# Nanobody mutations at the interface with HPr

The starting design was a 120-residue nanobody (VHH) modelled against the phosphocarrier protein HPr from Fibrobacterota.

Target sequence: MITKIFTVSNKLGIHARPAGMIVDITGQAKSDVSIVFEGSKANAKSILNVMMLAIPAGSEVKFEIDGDDEELVVQQLEKLFDDHFNEEPC

Starting design: QLQLVESGGGLVQPGGSLRLSCEASGFTISNSHTGWYRQAPGKQRELVAYITSDGSTDYADSVKGRFTISRDNAKNTVYLQMNSLRPEDTAIYYCAKVVIFSDKSVKRYWGKGTPVTVSS

A model of the two together, with the target as the first chain:
């Protein structure tokens, strides 16, 4: 299992579009993927579960990734967060 | 200014039922999703059920077939009907509402929680 903390650096935070981009990665994963924010844990393979976290810009968010492809999933998520979801950075 | 007040929790025996209510007050909300979370002692808060602004619903696997989320827009209230309760359902239950604003930003609002104890 890999635990990784990312910072949300796009101006609007994790609204529908970034949530969909996350699920595009996690939905293809063989690993179990959980996302944790402010003590709430959600299945990161469900766009509505991710959106229910309502993660704002500037937040730290934790991913827990457990499976055979966990290192690939972390790399893909890292790139996504580093690129600010291809949105305006804050 | 948005306030969420949960009610309906209590002590119930296994196999029993409770209905939780989440009443919203404050400003008018045109686009929001409502979820029920629960937090057992020593555990993280987990999403149990949600209902979207257009009425779509989903449930955690652990409660499917036993819990039903519904809403009454006239009362600005969302309900969680909990049937066939088990000791592992013991938790503080929180209502949360995610408001989607016109600029597409989102904000989550929490109630203060209503405790549910399932014990023989």
């Amino acid at each position: 299992m890999i635990t990784k903390i990312f910072t949300v650096s796009n101006k609007l935070g994790i609204h529908a579009r970034p949530a969909g981009m996350i699920v595009d990665i996690t939905g293809q994963a063989k690993s179990d993927v959980s996302i944790v924010f402010e003590g709430s844990k959600a299945n990161a393979k469900s766009i509505l579960n991710v959106m229910m976290l309502a993660i704002p810009a500037g937040s730290e968010v934790k991913f827990e990734i457990d499976g055979d492809d966990e290192e690939l999933v972390v790399q893909q998520l890292e790139k996504l967060f580093d690129d600010h979801f291809n949105e305006e950075p804050c | 200014q948005l306030q969420l007040v949960e009610s309906g929790g209590g002590l119930v025996q296994p196999g029993g039922s409770l209905r939780l209510s989440c009443e919203a007050s404050g400003f008018t909300i045109s686009n929001s999703h409502t979820g029920w979370y629960r937090q057992a002692p020593g555990k993280q808060r987990e999403l149990v059920a949600y209902i979207t602004s257009d009425g779509s619903t989903d449930y955690a696997d652990s409660v499917k077939g036993r819990f039903t989320i519904s809403r009454d827009n006239a009362k600005n209230t969302v309900y969680l009907q909990m049937n066939s309760l088990r000791p592992e359902d013991t938790a503080i239950y929180y209502c949360a509402k995610v408001v989607i604003f016109s600029d597409k930003s989102v904000k989550r609002y929490w109630g203060k929680g209503t405790p549910v104890t399932v014990s023989s």

Numbering is sequential along each chain, with no antibody scheme applied. The nanobody sat over the HPr helix carrying L48, N49, M52 and L53. Its Y37 and R108 hydrogen-bonded to the backbone of target M52, and its framework L47 lay against target N49 and M52. In CDR2, Y50 and T52 met target L48, while V98, V106 and R108 in CDR3 together covered target H15 and M52 through A54.

All structures were computed, and every outcome reflects a prediction about the interface rather than a measurement.

## Round 1: K104G

The predicted effect of K104G on binding was strongly negative. K104, in CDR3, had only grazed target H15, yet the variant could not be placed reliably. So light a contact hardly explained the loss; glycine may have loosened the loop.

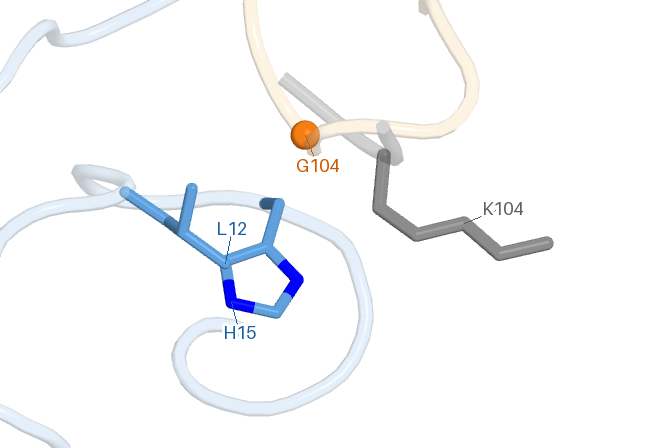
K104G near target L12 and H15, with the old side chain gray, the new one orange and target residues blue. The close-ups each come from a single predicted structure, whose polar contacts are dashed; the text counts only contacts that most of the models share.

## Round 2: Y50L and D103E

Against the running best, the computed outcome for Y50L with D103E was a large loss. Binder Y50 had rested on target L48, and D103 in CDR3 had brushed target L12. No dependable pose emerged, and neither mutation could be blamed alone.

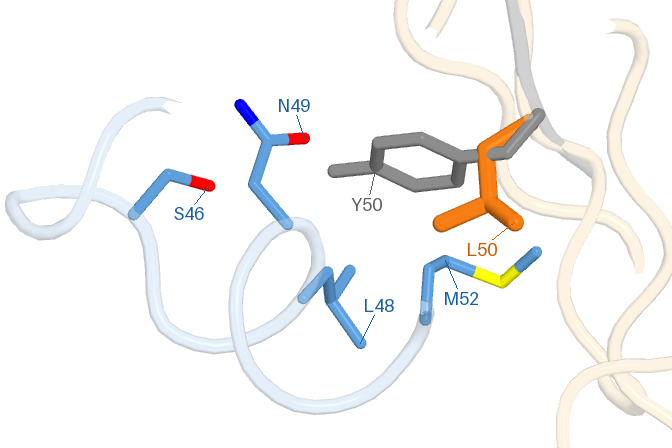
Y50L overlaid on the earlier pose, near target L48, N49 and M52.

## Round 3: Y50K

The modelled interaction of the Y50K variant lost strength against the running best. Its placement was uncertain, but a flexible, charged lysine probably suited the nonpolar target L48 less well than the tyrosine ring had.

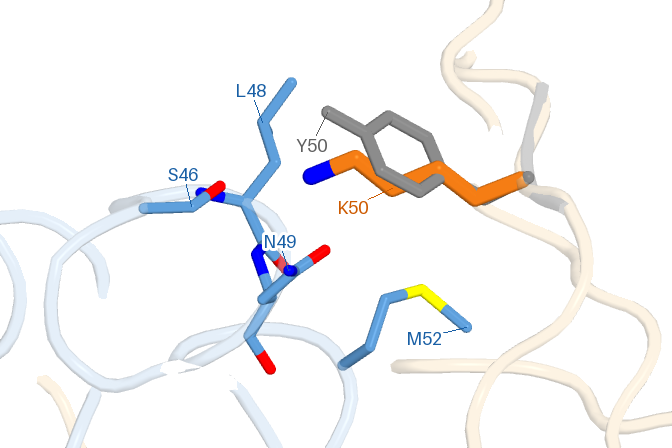
Y50K overlaid on the earlier pose, beside target S46, L48, N49 and M52.

## Round 4: K107Y

With K107Y, the nanobody was predicted to bind much more loosely. K107, in CDR3, had made marginal contact with target A54. A bulky ring may have been hard to accommodate there, though no reliable pose was available to show it.

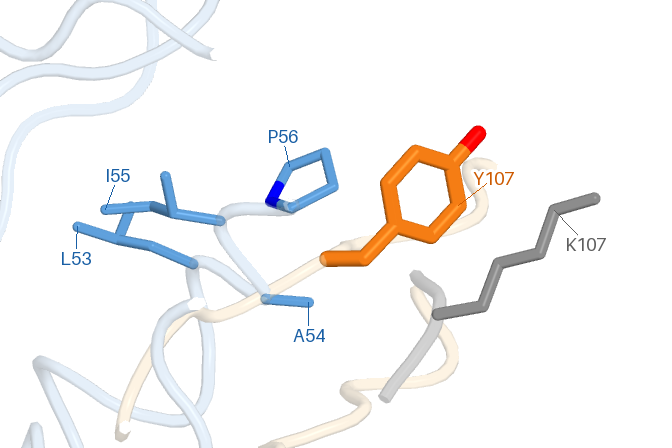
K107Y overlaid on the earlier pose, near target L53 through P56.

## Round 5: V98I

V98I was evaluated for binding, and the prediction was strongly unfavorable. V98, in CDR3, had nestled against target M52 and A54, whereas the variant had no settled position. Isoleucine adds just one carbon, so the fit may have been sensitive to shape.

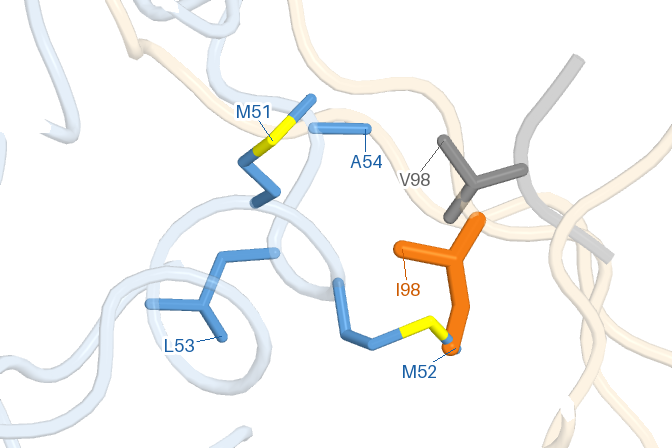
V98I overlaid on the earlier pose, beside target M51 through A54.

## Round 6: R108I

R108I had a strongly negative effect on predicted binding. Binder R108 had hydrogen-bonded to the backbone of target M52 and leaned on target L53. An isoleucine side chain cannot donate that bond, a plausible reason why no convincing complex emerged.

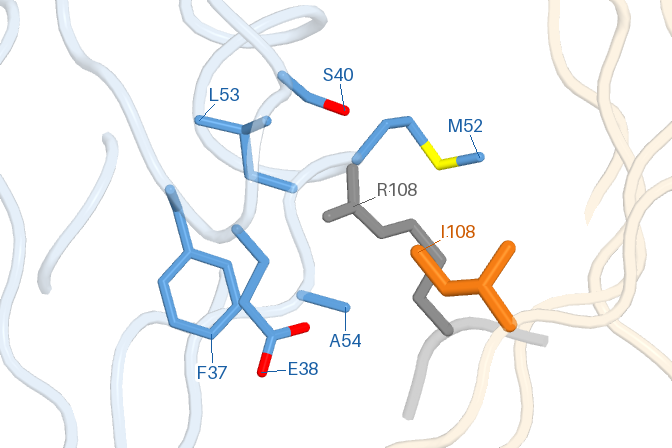
R108I with target F37, E38, M52 and L53.

## Round 7: Y50H

Compared with the running best, Y50H came out as a predicted loss. The variant could not be positioned with confidence. Histidine kept a ring in CDR2, but a smaller, more polar one that was perhaps a poorer partner for target L48.

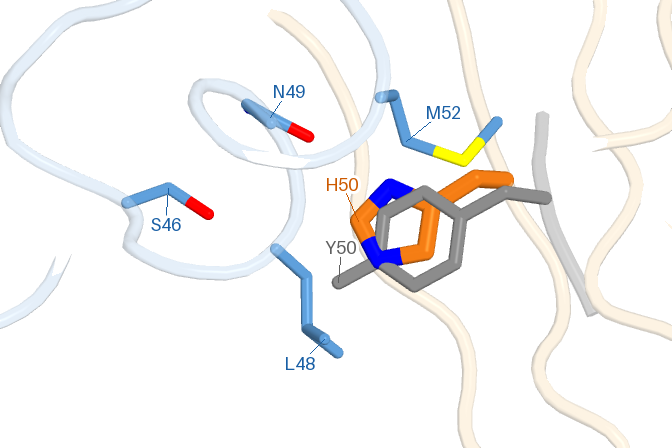
Y50H with target S46, L48, N49 and M52.

## Round 8: K104E and R108F

The variant carrying K104E and R108F lost much of the running best's predicted strength. One mutation reversed a charge near target H15, and the other removed a hydrogen-bond donor to the backbone of target M52. The pose was unresolved, and their effects could not be separated. The starting design remained the running best.

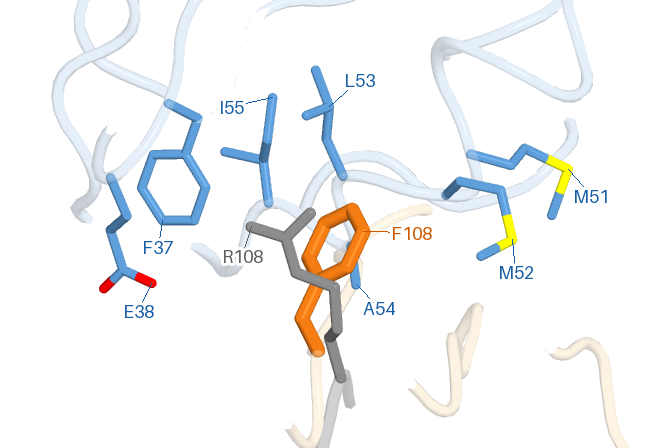
R108F overlaid on the earlier pose, near target F37, M52 and L53.

## Round 9: H33I

With H33I, the nanobody was expected to bind more tightly. H33, in CDR1, had scarcely reached target M52. Isoleucine packed against it, and binder I100 gained contact with target M51. A nonpolar side chain likely matched this methionine-rich surface better. H33I was carried forward.

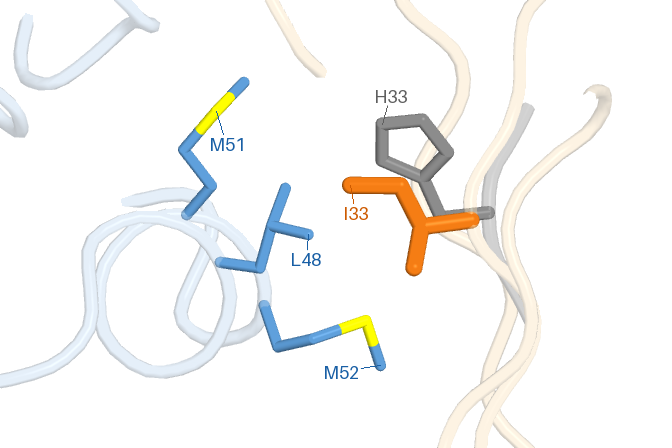
H33I with target L48, M51 and M52.

## Round 10: D103S

For D103S, the computed call was strongly unfavorable. Binder D103 had only skimmed target L12, and the variant lacked a trustworthy pose. The contacts did not explain the result.

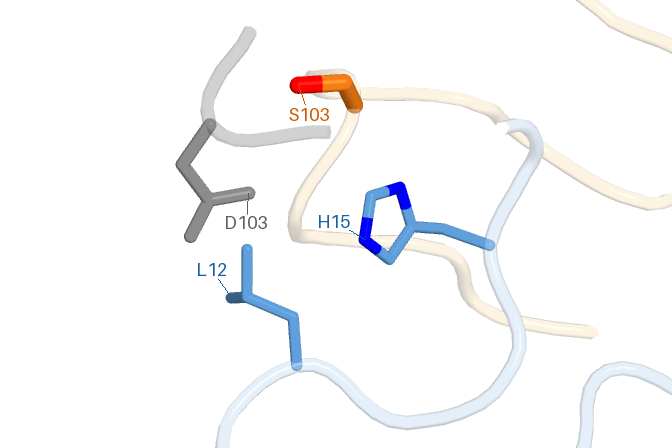
D103S overlaid on the earlier pose, near target L12 and H15.

## Round 11: G35A and I100M

The modelled effect of G35A with I100M was strongly negative. G35, in CDR1, had sat just within reach of target M52, while I100 in CDR3 had rested on target M51. Either the added methyl or the longer side chain might have disturbed the fit, but the variant could not be placed reliably.

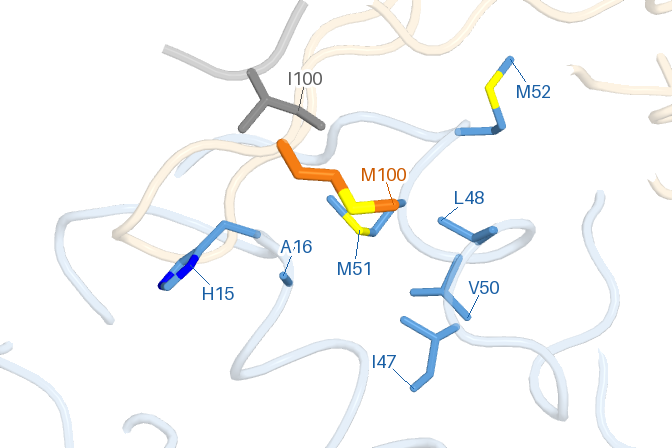
I100M overlaid on the earlier pose, near target H15, L48, M51 and M52.

## Round 12: S56I

Against the running best, the predicted outcome for S56I was a wash. S56, in CDR2, had no consistent target contact, and isoleucine only brushed target L48, suggesting a peripheral position. The mutation was not kept.

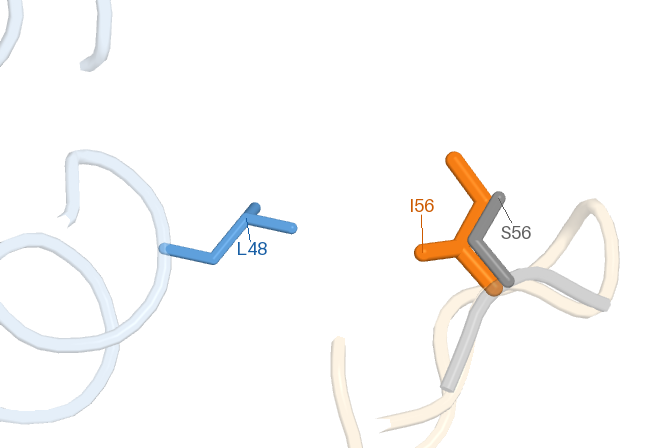
S56I with target L48.

## Round 13: I33L and Y50T

With I33L and Y50T, the modelled interaction gained strength over the running best. Binder position 33 shifted its packing from target M52 to L48, while T50 touched both. Binder D58 also gained a hydrogen bond to target N49. The smaller threonine may have let neighboring residues approach, but neither mutation was tested alone. Both were carried forward.

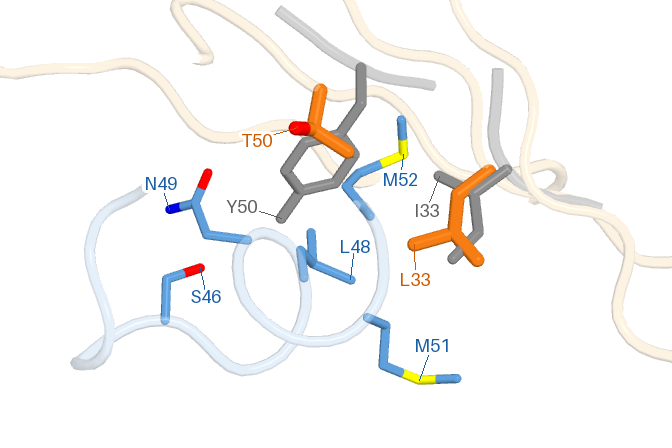
I33L and Y50T with target L48, N49, M51 and M52.

## Round 14: V98M and I100V

With V98M and I100V, the nanobody was predicted to bind more loosely. Binder M98 kept target M52 and A54 and added M51, but V100 no longer reached M51, and binder T50 lost target L48. New contacts from binder L33 and R108 to target M52, and from K104 to target L12, apparently did not compensate. The pair was dropped.

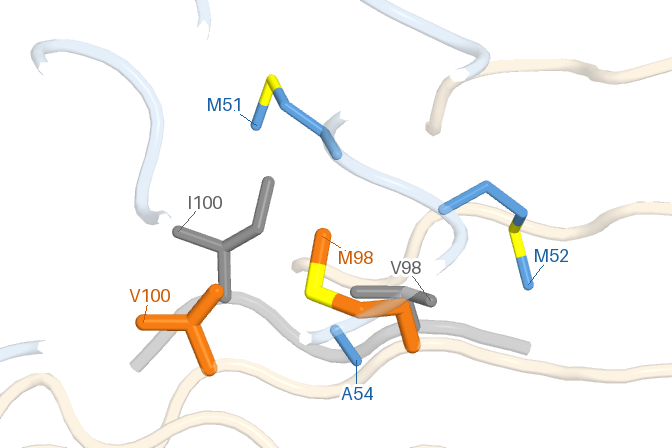
V98M and I100V with target M51, M52 and A54.

## Round 15: L33T

The prediction for L33T was strongly unfavorable. Binder T33 met target M52 instead of L48, and binder I100 lost target M51. Threonine was probably too short and polar to replace leucine on this patch, and L33 stayed.

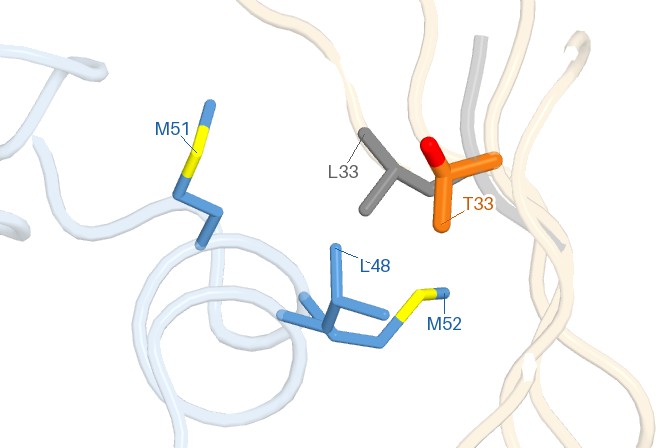
L33T with target L48, M51 and M52.

## Round 16: V106L

The computed effect of V106L on binding was positive. In the running best, V106 in CDR3 had packed against only target A54; leucine also reached target H15 and M51. Binder L33 gained target M52, while binder I100 lost target M51. Leucine's extra length seemed to bridge the target's helix and nearby loops, and the mutation was kept.

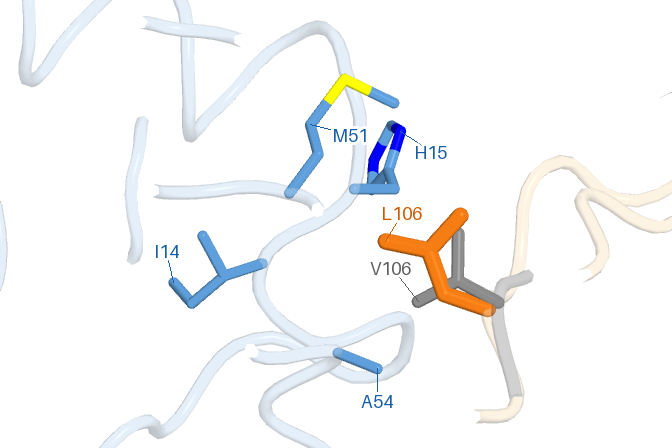
V106L with target I14, H15, M51 and A54.

## The design with H33L, Y50T and V106L

The overall best design differed from the start by H33L, Y50T and V106L. Its predicted binding was far better, and its interface was modelled with confidence.

Final design: QLQLVESGGGLVQPGGSLRLSCEASGFTISNSLTGWYRQAPGKQRELVATITSDGSTDYADSVKGRFTISRDNAKNTVYLQMNSLRPEDTAIYYCAKVVIFSDKSLKRYWGKGTPVTVSS

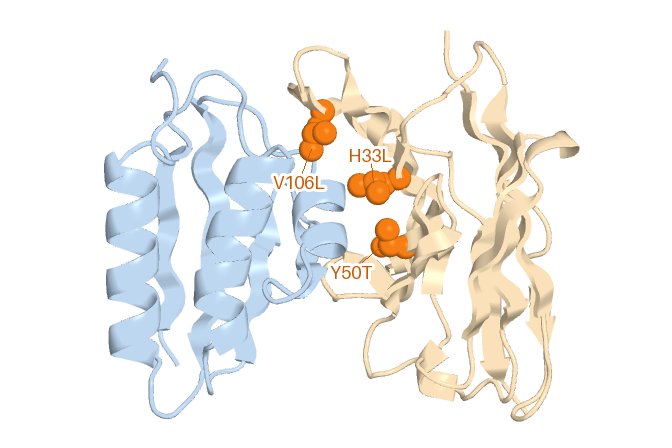
The final complex, with HPr pale blue, the nanobody pale orange and the side chains changed from the start as orange spheres.

## What HPr wants from a binder

The predictions favored nonpolar coverage of target L48, M51, M52 and A54. On the binder, this meant leucine at 33 and 106 and valine at 98. Compact threonine suited position 50 alongside L33, whereas lysine and histidine there fared worse than tyrosine.

Hydrogen bonds surrounded that packing in the best model. Binder Y37 and R108 donated to the backbone of target M52, and binder D58 engaged target S46 and N49. The framework backbone at R45 and L47 paired with the target backbone around G39 and K41.

The predictions argued against polar residues at binder position 33, nonpolar replacements for R108, and enlarging V98. They also favored retaining D103, K104 and K107 in CDR3, whose light contacts did not make them safe to change.